The target is a DUF488 family protein from an unclassified Staphylococcus.

Target sequence: MTIKIERIYDKQPSSGLRILVDRVWPRGVAKKDAQLDHWLKEVGPTKKLRQWFDHDPEKFESFKEKYIAELQNNASQHESYQQLADIAADTDKKIILLYAAKDTTYNHAIILRDCLEKGTIKTQ

Starting minibinder: QSLKDLADEYYAEHGPEELRAYLEGYGVDVSGVEISAAALSPDADYAYTYREYDQFMDAIDAYEAQQQ

Folding the sequences together gives this model.
């Protein structure tokens, strides 16, 4: 499977199966213009984890561990992750994981790609 | 369909000031929600976007708690 991560605000959007993985709809993007195949908002980190992380690069390794634990143990996040994994397994298209965060290195979409590629989170 | 799901869909179609008015129509007290005018930029701090969203969701939680 081929997985690319990309900001939803990128001026040259990639073609493929376009999946938004943020809990919050990105401001300034009209739904009709987003050209999403899926919006899996429940796969995103919880409010408590987002507020603690506050996009601090020094917290990213701890954020990764906590986010993976959420994805494994939180029922709604796990179910949404299972849906993401099923979609990725069922298509021969490139998967485009879309996110809004300004930081292109220290964000949750990178963690999701890594988990999907390595099978870190148990799925059925 | 939960009120949070309706709010998410409405926000995706409109925006935060429109969401405020929408939730006020349900009787939700959103007077304390702070909306940033600067958040439309692609360079906007991700934290500002989630901050206003979290405040809307907290207001819905408080409203629903009053109904029980």
């Amino acid at each position: 499977m081929t997985i690319k991560i990309e900001r939803i605000y990128d001026k040259q959007p990639s073609s493929g199966l376009r999946i938004l993985v943020d809990r919050v709809w990105p401001r300034g993007v009209a739904k009709k213009d987003a050209q999403l195949d899926h919006w899996l908002k429940e796969v995103g980190p919880t409010k408590k984890l987002r507020q603690w992380f506050d996009h601090d690069p020094e917290k990213f390794e701890s954020f990764k561990e906590k986010y993976i634990a959420e994805l494994q143990n939180n029922a709604s996040q796990h179910e949404s992750y299972q849906q993401l994994a099923d979609i990725a397994a069922d298509t021969d298209k490139k998967i485009i994981l879309l996110y809004a965060a300004k930081d292109t290195t220290y964000n949750h979409a990178i963690i999701l790609r890594d988990c999907l590629e390595k099978g870190t989170i148990k799925t059925q | 369909q939960s009120l949070k799901d309706l709010a998410d869909e409405y926000y995706a179609e409109h925006g935060p000031e429109e969401l405020r008015a929408y939730l006020e129509g349900y009787g939700v007290d959103v007077s304390g929600v702070e909306i940033s005018a600067a958040a439309l930029s692609p360079d906007a701090d991700y934290a500002y976007t989630y901050r206003e969203y979290d405040q809307f969701m907290d207001a819905i939680d408080a409203y629903e708690a009053q109904q029980q």

The structures and binding outcomes described here are computational predictions, and none has been measured.

Trial 1 changes binder Tyr11 to Phe and Ile35 to Arg. Tyr11, in helix 1, rests against the target's Val24, Trp25 and Arg27, while Ile35, in a loop, only grazes target Arg27. The pair is predicted to be harmful, and the starting design remains the running best. The variant has no reliable placement on the target, so its contacts cannot be read. Losing the tyrosine hydroxyl could matter, as could putting a positive charge near Arg27.

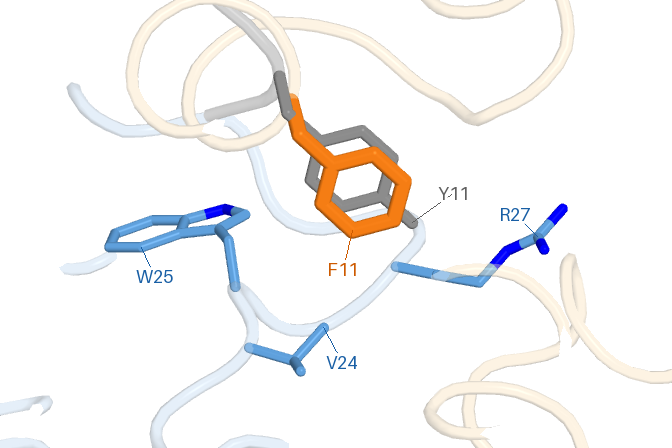
Tyr11 to Phe beside target Val24, Trp25 and Arg27, with the old side chain in gray, the new one in orange and target residues in blue. In every panel, a dashed line is a polar contact in that particular model; a bond that most other predictions lack is treated as absent in the text.

Trial 2 takes binder Ala12 to Leu and Asp58 to Met. Ala12, in helix 1, lies against target Trp25, and Asp58, in helix 3, forms a salt bridge with target Lys47. The variant scores below the running best and is dropped. Again, the modelled binding mode is too uncertain to interpret. Methionine cannot supply the salt bridge and leucine may crowd Trp25, but either mutation could be responsible.

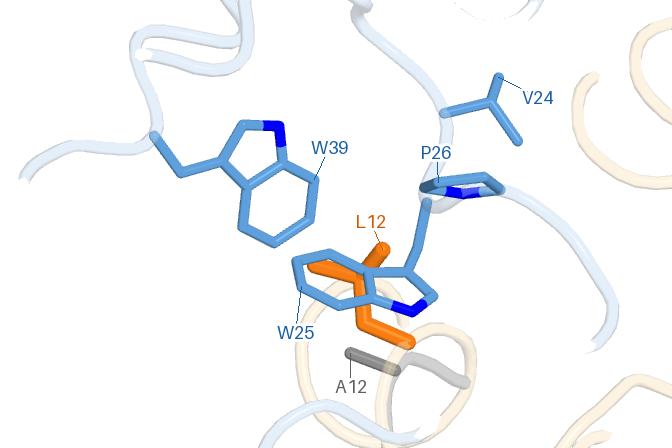
Ala12 to Leu, with the variant laid onto the earlier design's pose, near target Val24, Trp25, Pro26 and Trp39.

In trial 3, binder Tyr46 goes to Pro and Tyr50 to Glu, both in helix 3. Tyr46 sits against the target's His55, Ala100 and Ala101. Tyr50 touches target Val24 and Arg50 and hydrogen-bonds to the backbone of target Arg23. Together the mutations are predicted to be advantageous, and this design becomes the running best. Pro46 now meets target Lys102, while Glu50 lies along target Arg50 and hydrogen-bonds to His55. Elsewhere, binder Asp5 comes close to the like-charged target Glu42. An acid plausibly suits the pocket beside Arg50, and proline is often comfortable at the start of a helix, though the share due to each is unknown.

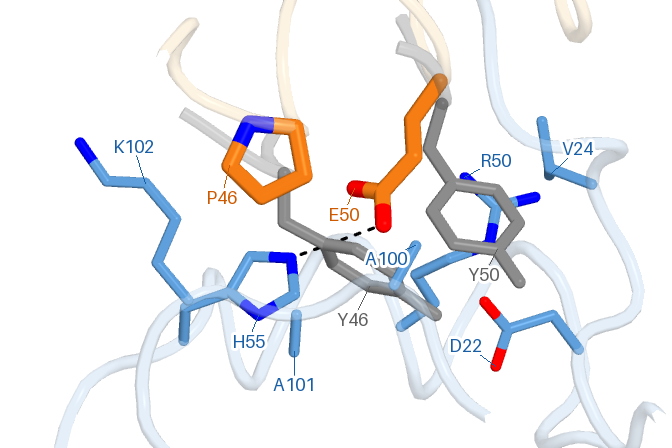
Tyr46 to Pro and Tyr50 to Glu, with target Asp22, Val24, Arg50, His55, Ala100, Ala101 and Lys102.

Trial 4 combines binder Tyr11 to Gln with Glu52 to Pro. In the running best, Tyr11 leans on target Trp25, and Glu52 of helix 3 makes a salt bridge with target Arg27. The prediction is that the combination is damaging, so it is set aside. Gln11 hydrogen-bonds to the Trp25 backbone, but Pro52 has no lasting contact, and the binder shifts position. Its residues 45 to 47 pick up contacts with target Lys102, Ala100 and His55, while its Asp5 loses the salt bridge to target Lys41 and its Asp8 stops packing there. A proline within helix 3 may distort the helix as well as remove a useful charge.

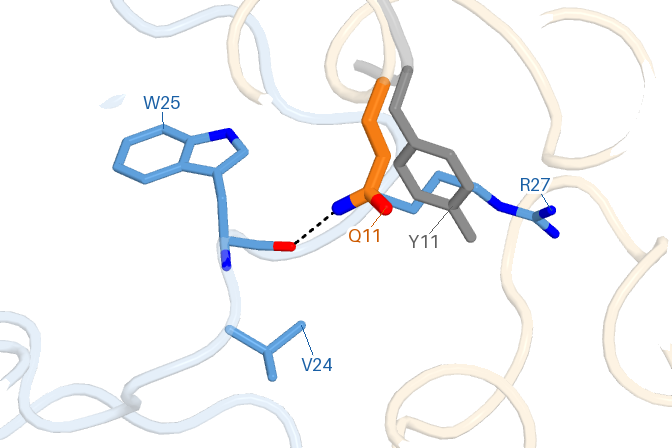
Tyr11 to Gln, with the old binder laid onto the new pose, beside target Val24, Trp25 and Arg27.

Trial 5 makes a single mutation in helix 1, binder Glu13 to Tyr. The glutamate both lies against target Lys31 and forms a salt bridge with it. This variant scores below the running best and is not kept. Tyr13 still rests on the lysine but offers no opposite charge, which suggests that packing alone is a poor substitute for the ion pair.

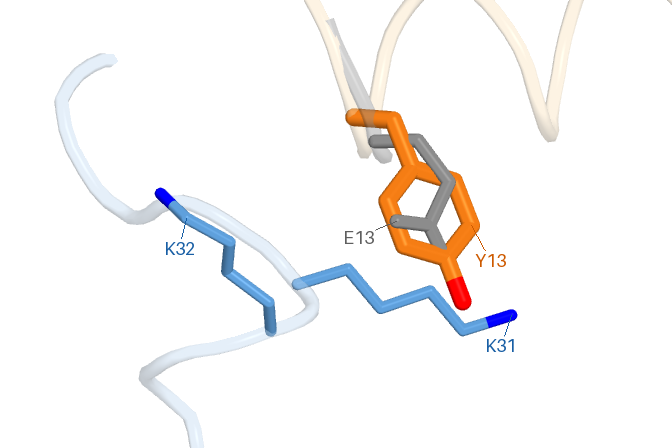
Glu13 to Tyr next to target Lys31 and Lys32.

Trial 6 changes binder Tyr11 to Trp and Asp43 to Lys. Tyr11 contacts target Trp25, and the loop residue Asp43 has a backbone-mediated hydrogen bond with target Lys102. The pair is predicted to be very harmful and is discarded. No dependable binding mode emerges. The larger ring may not fit beside Trp25, and a lysine may be repelled by Lys102, but the two possibilities cannot be separated.

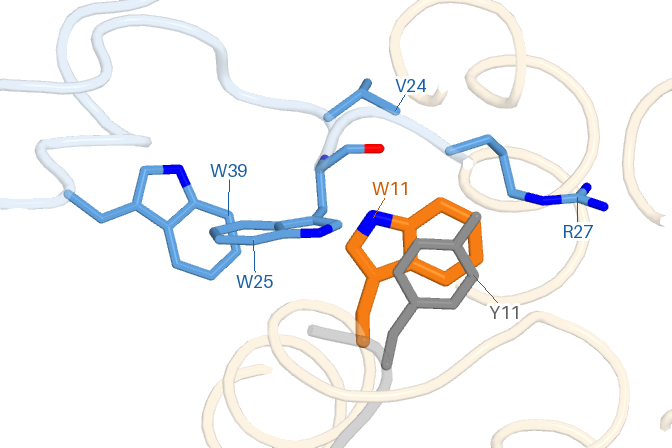
Tyr11 to Trp, with the variant laid onto the earlier design's pose, among target Val24, Trp25, Arg27 and Trp39.

For trial 7, the binder mutations are Glu13 to Leu and Leu40 to Phe. Glu13 pairs with target Lys31, whereas Leu40, in a loop, just brushes target Arg27 and Gly28. The result scores below the running best, which stays in place. Phe40 makes fuller contact with Arg27 and Gly28, but Leu13 hardly reaches Lys31. As in trial 5, the lost salt bridge is a likely cost.

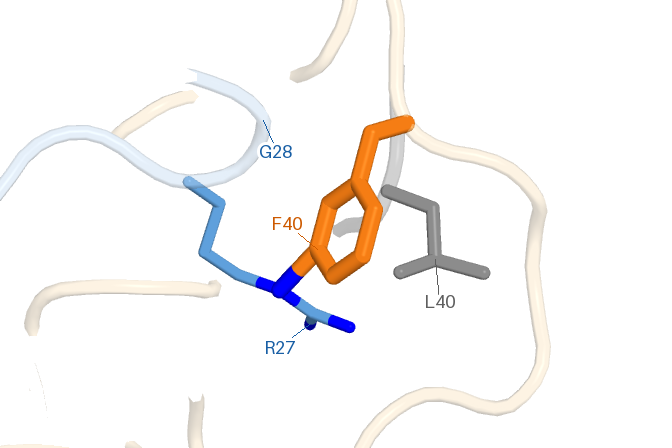
Leu40 to Phe beside target Arg27 and Gly28.

Trial 8 changes binder Ala39 to Tyr, at a loop position that touches target Arg27. The mutation is predicted to be harmless, with about the same outcome as the running best, and it is not carried forward. Tyr39 also lies on Arg27, and binder Glu50 adds a contact with target Val24. There seems to be room for a ring here, but little to gain from one.

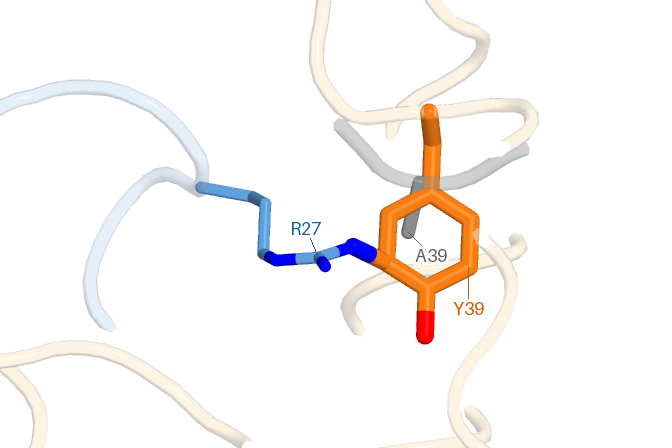
Ala39 to Tyr against target Arg27.

Trial 9 alters helix 1 with binder Glu9 to Asp and Ala12 to Met. Glu9 forms a salt bridge with target Lys31. Ala12 nestles against target Trp25 and Trp39, and its backbone hydrogen-bonds to that of Lys31. The mutations are predicted to be damaging together and are dropped. Met12 keeps those contacts and adds packing against Lys31, but Asp9 no longer holds on to the target, and binder Asp8 loses its packing on target Lys41. Aspartate is probably too short to reach Lys31, and the bulk of methionine may also nudge the helix.

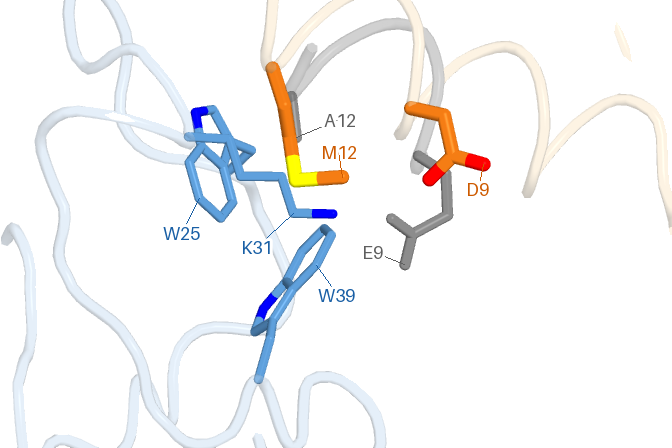
Ala12 to Met and Glu9 to Asp, with target Trp25, Lys31 and Trp39.

In trial 10, binder Glu50 goes to His. The glutamate lies along target Arg50 and hydrogen-bonds to target His55. Histidine is predicted to be harmful here, so Glu50 stays. The new ring touches target Val24 and Arg50 but makes no hydrogen bond to His55. A mostly neutral side chain is probably a poorer partner for the arginine as well.

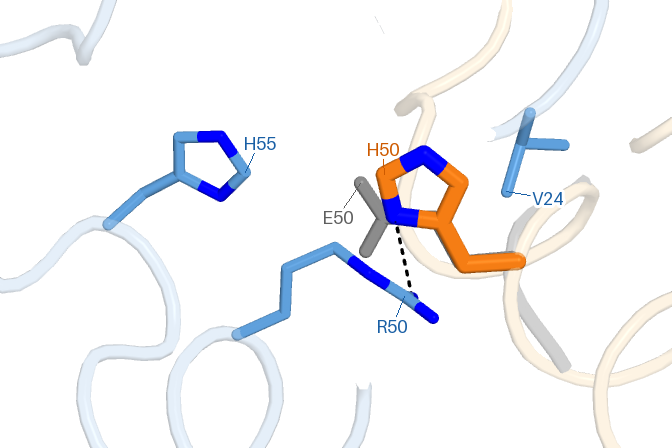
Glu50 to His among target Val24, Arg50 and His55.

Trial 11 pairs binder Asp5 to Gln with Ala12 to Leu. Asp5, in helix 1, has a salt bridge with target Lys41 but also sits near target Glu42. Ala12 has its contacts with target Trp25 and Trp39 and its backbone bond to Lys31. The variant scores far below the running best and is discarded. Gln5 makes no persistent contact, and Leu12 touches Trp25, Lys31 and Trp39 but loses the backbone bond. Binder Asp8 no longer packs against target Lys41, although binder Tyr53 gains a hydrogen bond to it. A larger residue 12 may hold helix 1 away from the target, which would fit trials 2 and 9, but in each case a second mutation also removes a salt bridge.

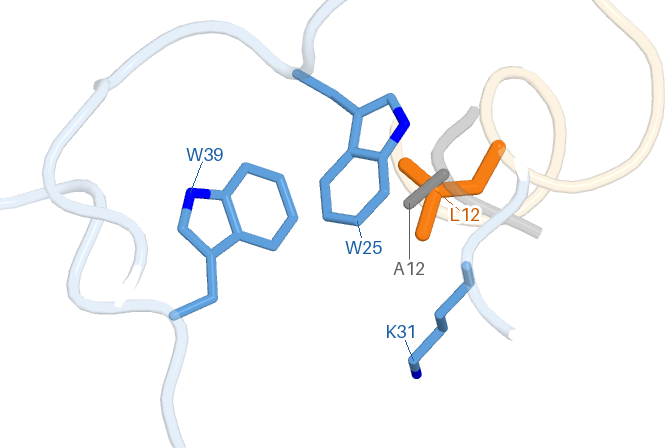
Ala12 to Leu beside target Trp25, Lys31 and Trp39.

Trial 12 changes binder Glu50 to Gln, at the position that contacts target Arg50 and hydrogen-bonds to His55. The mutation is predicted to be highly damaging and is not kept. Gln50 only skims target Val24, Arg50 and His55. Because glutamine has nearly the shape of glutamate, the negative charge is probably what matters. Histidine may have cost less because its ring still packs against the target.

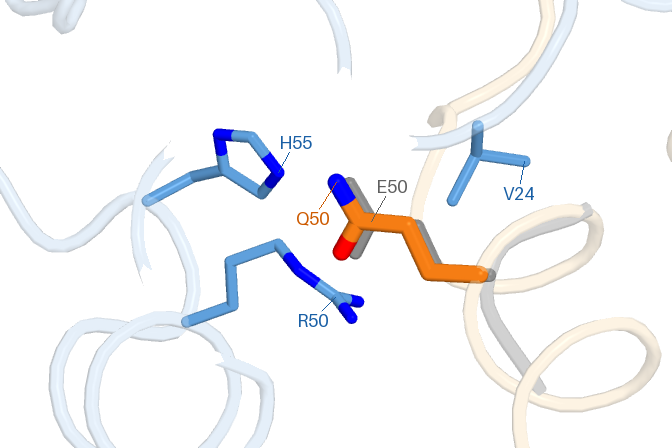
Glu50 to Gln with target Val24, Arg50 and His55.

Trial 13 takes binder Asp5 to Tyr, replacing the acid that pairs with target Lys41 and lies near Glu42. This scores below the running best, so Asp5 is retained. Tyr5 makes only glancing contact with Lys41, and a backbone-mediated hydrogen bond to target Arg27 moves from binder Ser36 to Ala39. Taken with trial 11, this suggests that the salt bridge is worth more than relief from the nearby like charge.

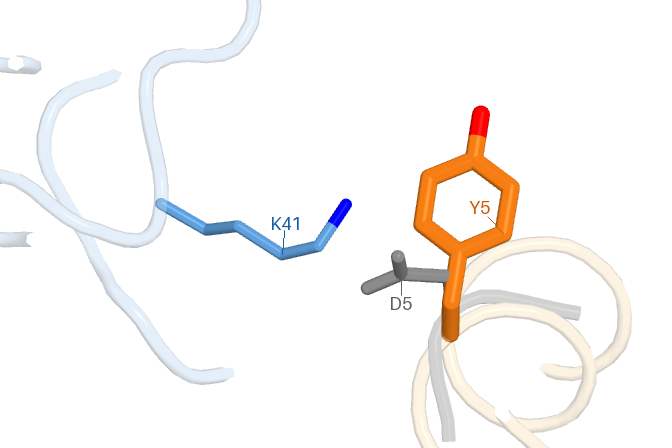
Asp5 to Tyr next to target Lys41.

Trial 14 changes binder Ala47 to Arg and Thr49 to Asn, both in helix 3. Ala47 has no consistent contact with the target, and Thr49 rests on target Arg27. The pair is predicted to be helpful and is carried forward as the new running best. Arg47 reaches target Asp54 to form a salt bridge and lies against target His55. Asn49 keeps the Arg27 contact and adds a hydrogen bond to the backbone of target Trp25. Each side chain finds a complementary polar partner, so either or both may account for the gain.

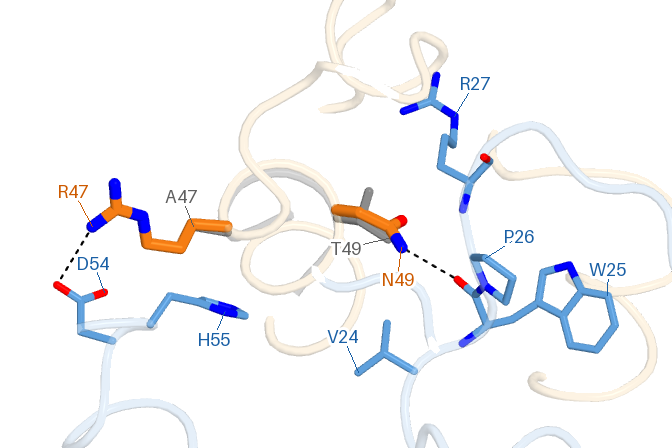
Thr49 to Asn and Ala47 to Arg, with target Val24, Trp25, Pro26, Arg27, Asp54 and His55.

In trial 15, binder Ser36 goes to Asp and Asn49 to Glu. The loop residue Ser36 has a backbone-mediated hydrogen bond with target Arg27, while Asn49 touches Arg27 and bonds to the target's Trp25 backbone. The variant scores below the running best and is dropped. Asp36 preserves the bond to Arg27, and binder Glu13 gains packing on target Lys31, but Glu49 loses the bond to Trp25. Unlike asparagine, a glutamate side chain normally cannot donate a hydrogen bond, which may explain the loss. Neither new acid forms a salt bridge with Arg27.

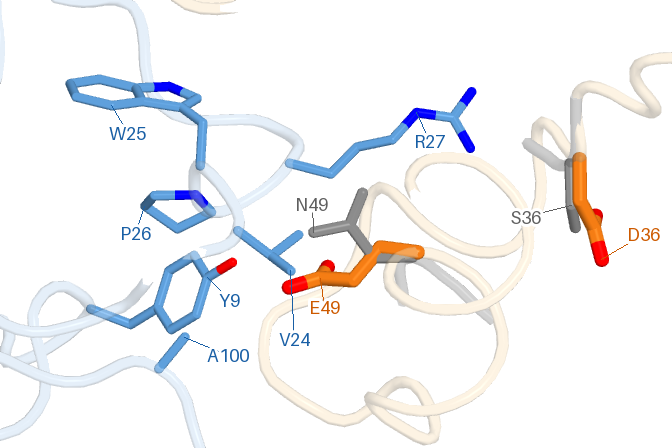
Asn49 to Glu and Ser36 to Asp, with target Tyr9, Val24, Trp25, Pro26, Arg27 and Ala100.

Trial 16 combines two binder loop mutations, Ala37 to Asp and Leu40 to Phe. Ala37 is in slight contact with target Arg27, and Leu40 sits against it. The pair is predicted to be tolerated, scoring about level with the running best, and is not adopted. Asp37 has no stable contact, while Phe40 rests on Arg27 as leucine did. This suggests that the cost in trial 7 came mainly from position 13, although the surrounding design differs.

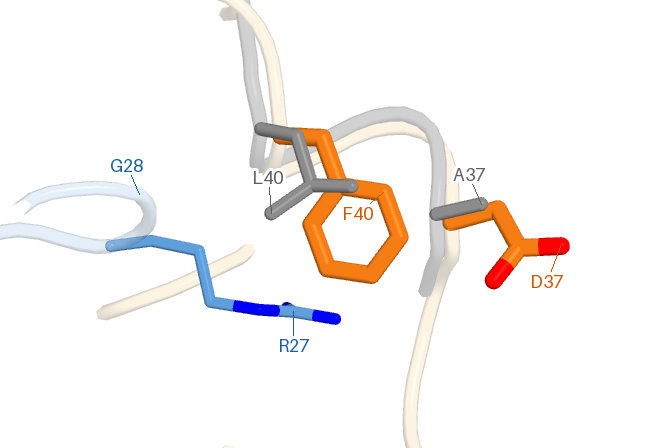
Leu40 to Phe and Ala37 to Asp near target Arg27 and Gly28.

Trial 17 changes binder Tyr48 to Leu, at a helix 3 position with no sustained target contact. The mutation is predicted to be advantageous and gives a new running best. Leu48 does not engage the target either, so the contacts do not explain the gain. Leucine favors helices and might steady the neighboring binder residues Arg47, Asn49 and Glu50.

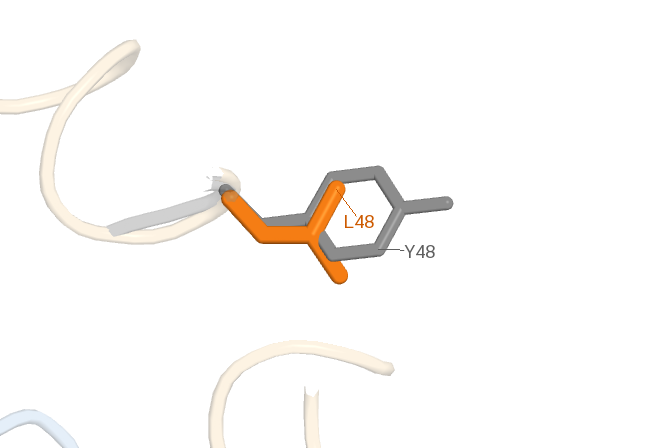
Tyr48 to Leu, with no target residue close enough to be drawn.

The best design overall is that of trial 17, which carries Tyr46 to Pro, Ala47 to Arg, Tyr48 to Leu, Thr49 to Asn and Tyr50 to Glu. It scores far above the starting design, and its interface is predicted with confidence.

Final minibinder: QSLKDLADEYYAEHGPEELRAYLEGYGVDVSGVEISAAALSPDADPRLNEREYDQFMDAIDAYEAQQQ

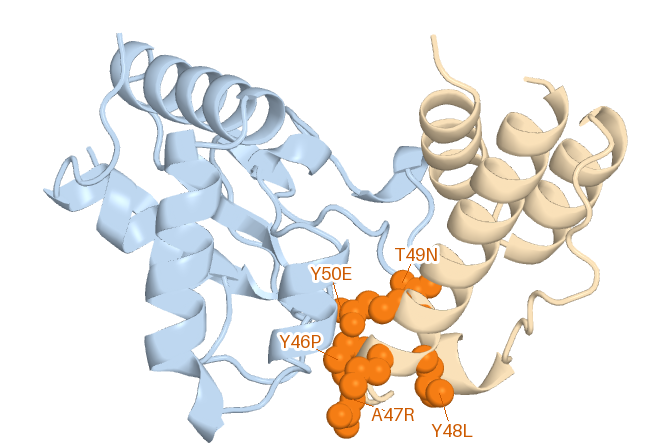
The whole final complex, with the target in pale blue, the binder in pale orange and the side chains that differ from the start as orange spheres.

The predictions favor a binder that meets this target's basic residues with well-placed acids. The clearest case is binder Glu50, which in the final model forms a salt bridge with target Arg50 and a hydrogen bond with His55. Single mutations also support binder Asp5 opposite target Lys41 and binder Glu13 near target Lys31, although Glu9 supplies the salt bridge to Lys31 in the final model. Binder Asp8, Glu52, Asp54 and Asp58 pair with target Lys41, Arg27, Arg50 and Lys47 respectively, but none of these is tested alone.

At the start of helix 3, the favored combination is Pro46 against target His55 and Lys102, Arg47 opposite the acidic target Asp54, Leu48 out of contact, and Asn49 bonding to the target's Trp25 backbone. Around the Trp25 side chain, the predictions favor keeping binder Tyr11 and a small Ala12, though all the evidence there comes from paired mutations.

The changes to avoid are neutralizing or shortening the acids that reach target lysines and arginines and, less certainly, enlarging binder position 12, placing proline at 52 or putting a positive charge at 35 or 43. Aromatic rings at binder positions 39 and 40 appear to be tolerated beside target Arg27, but bring no predicted gain in binding.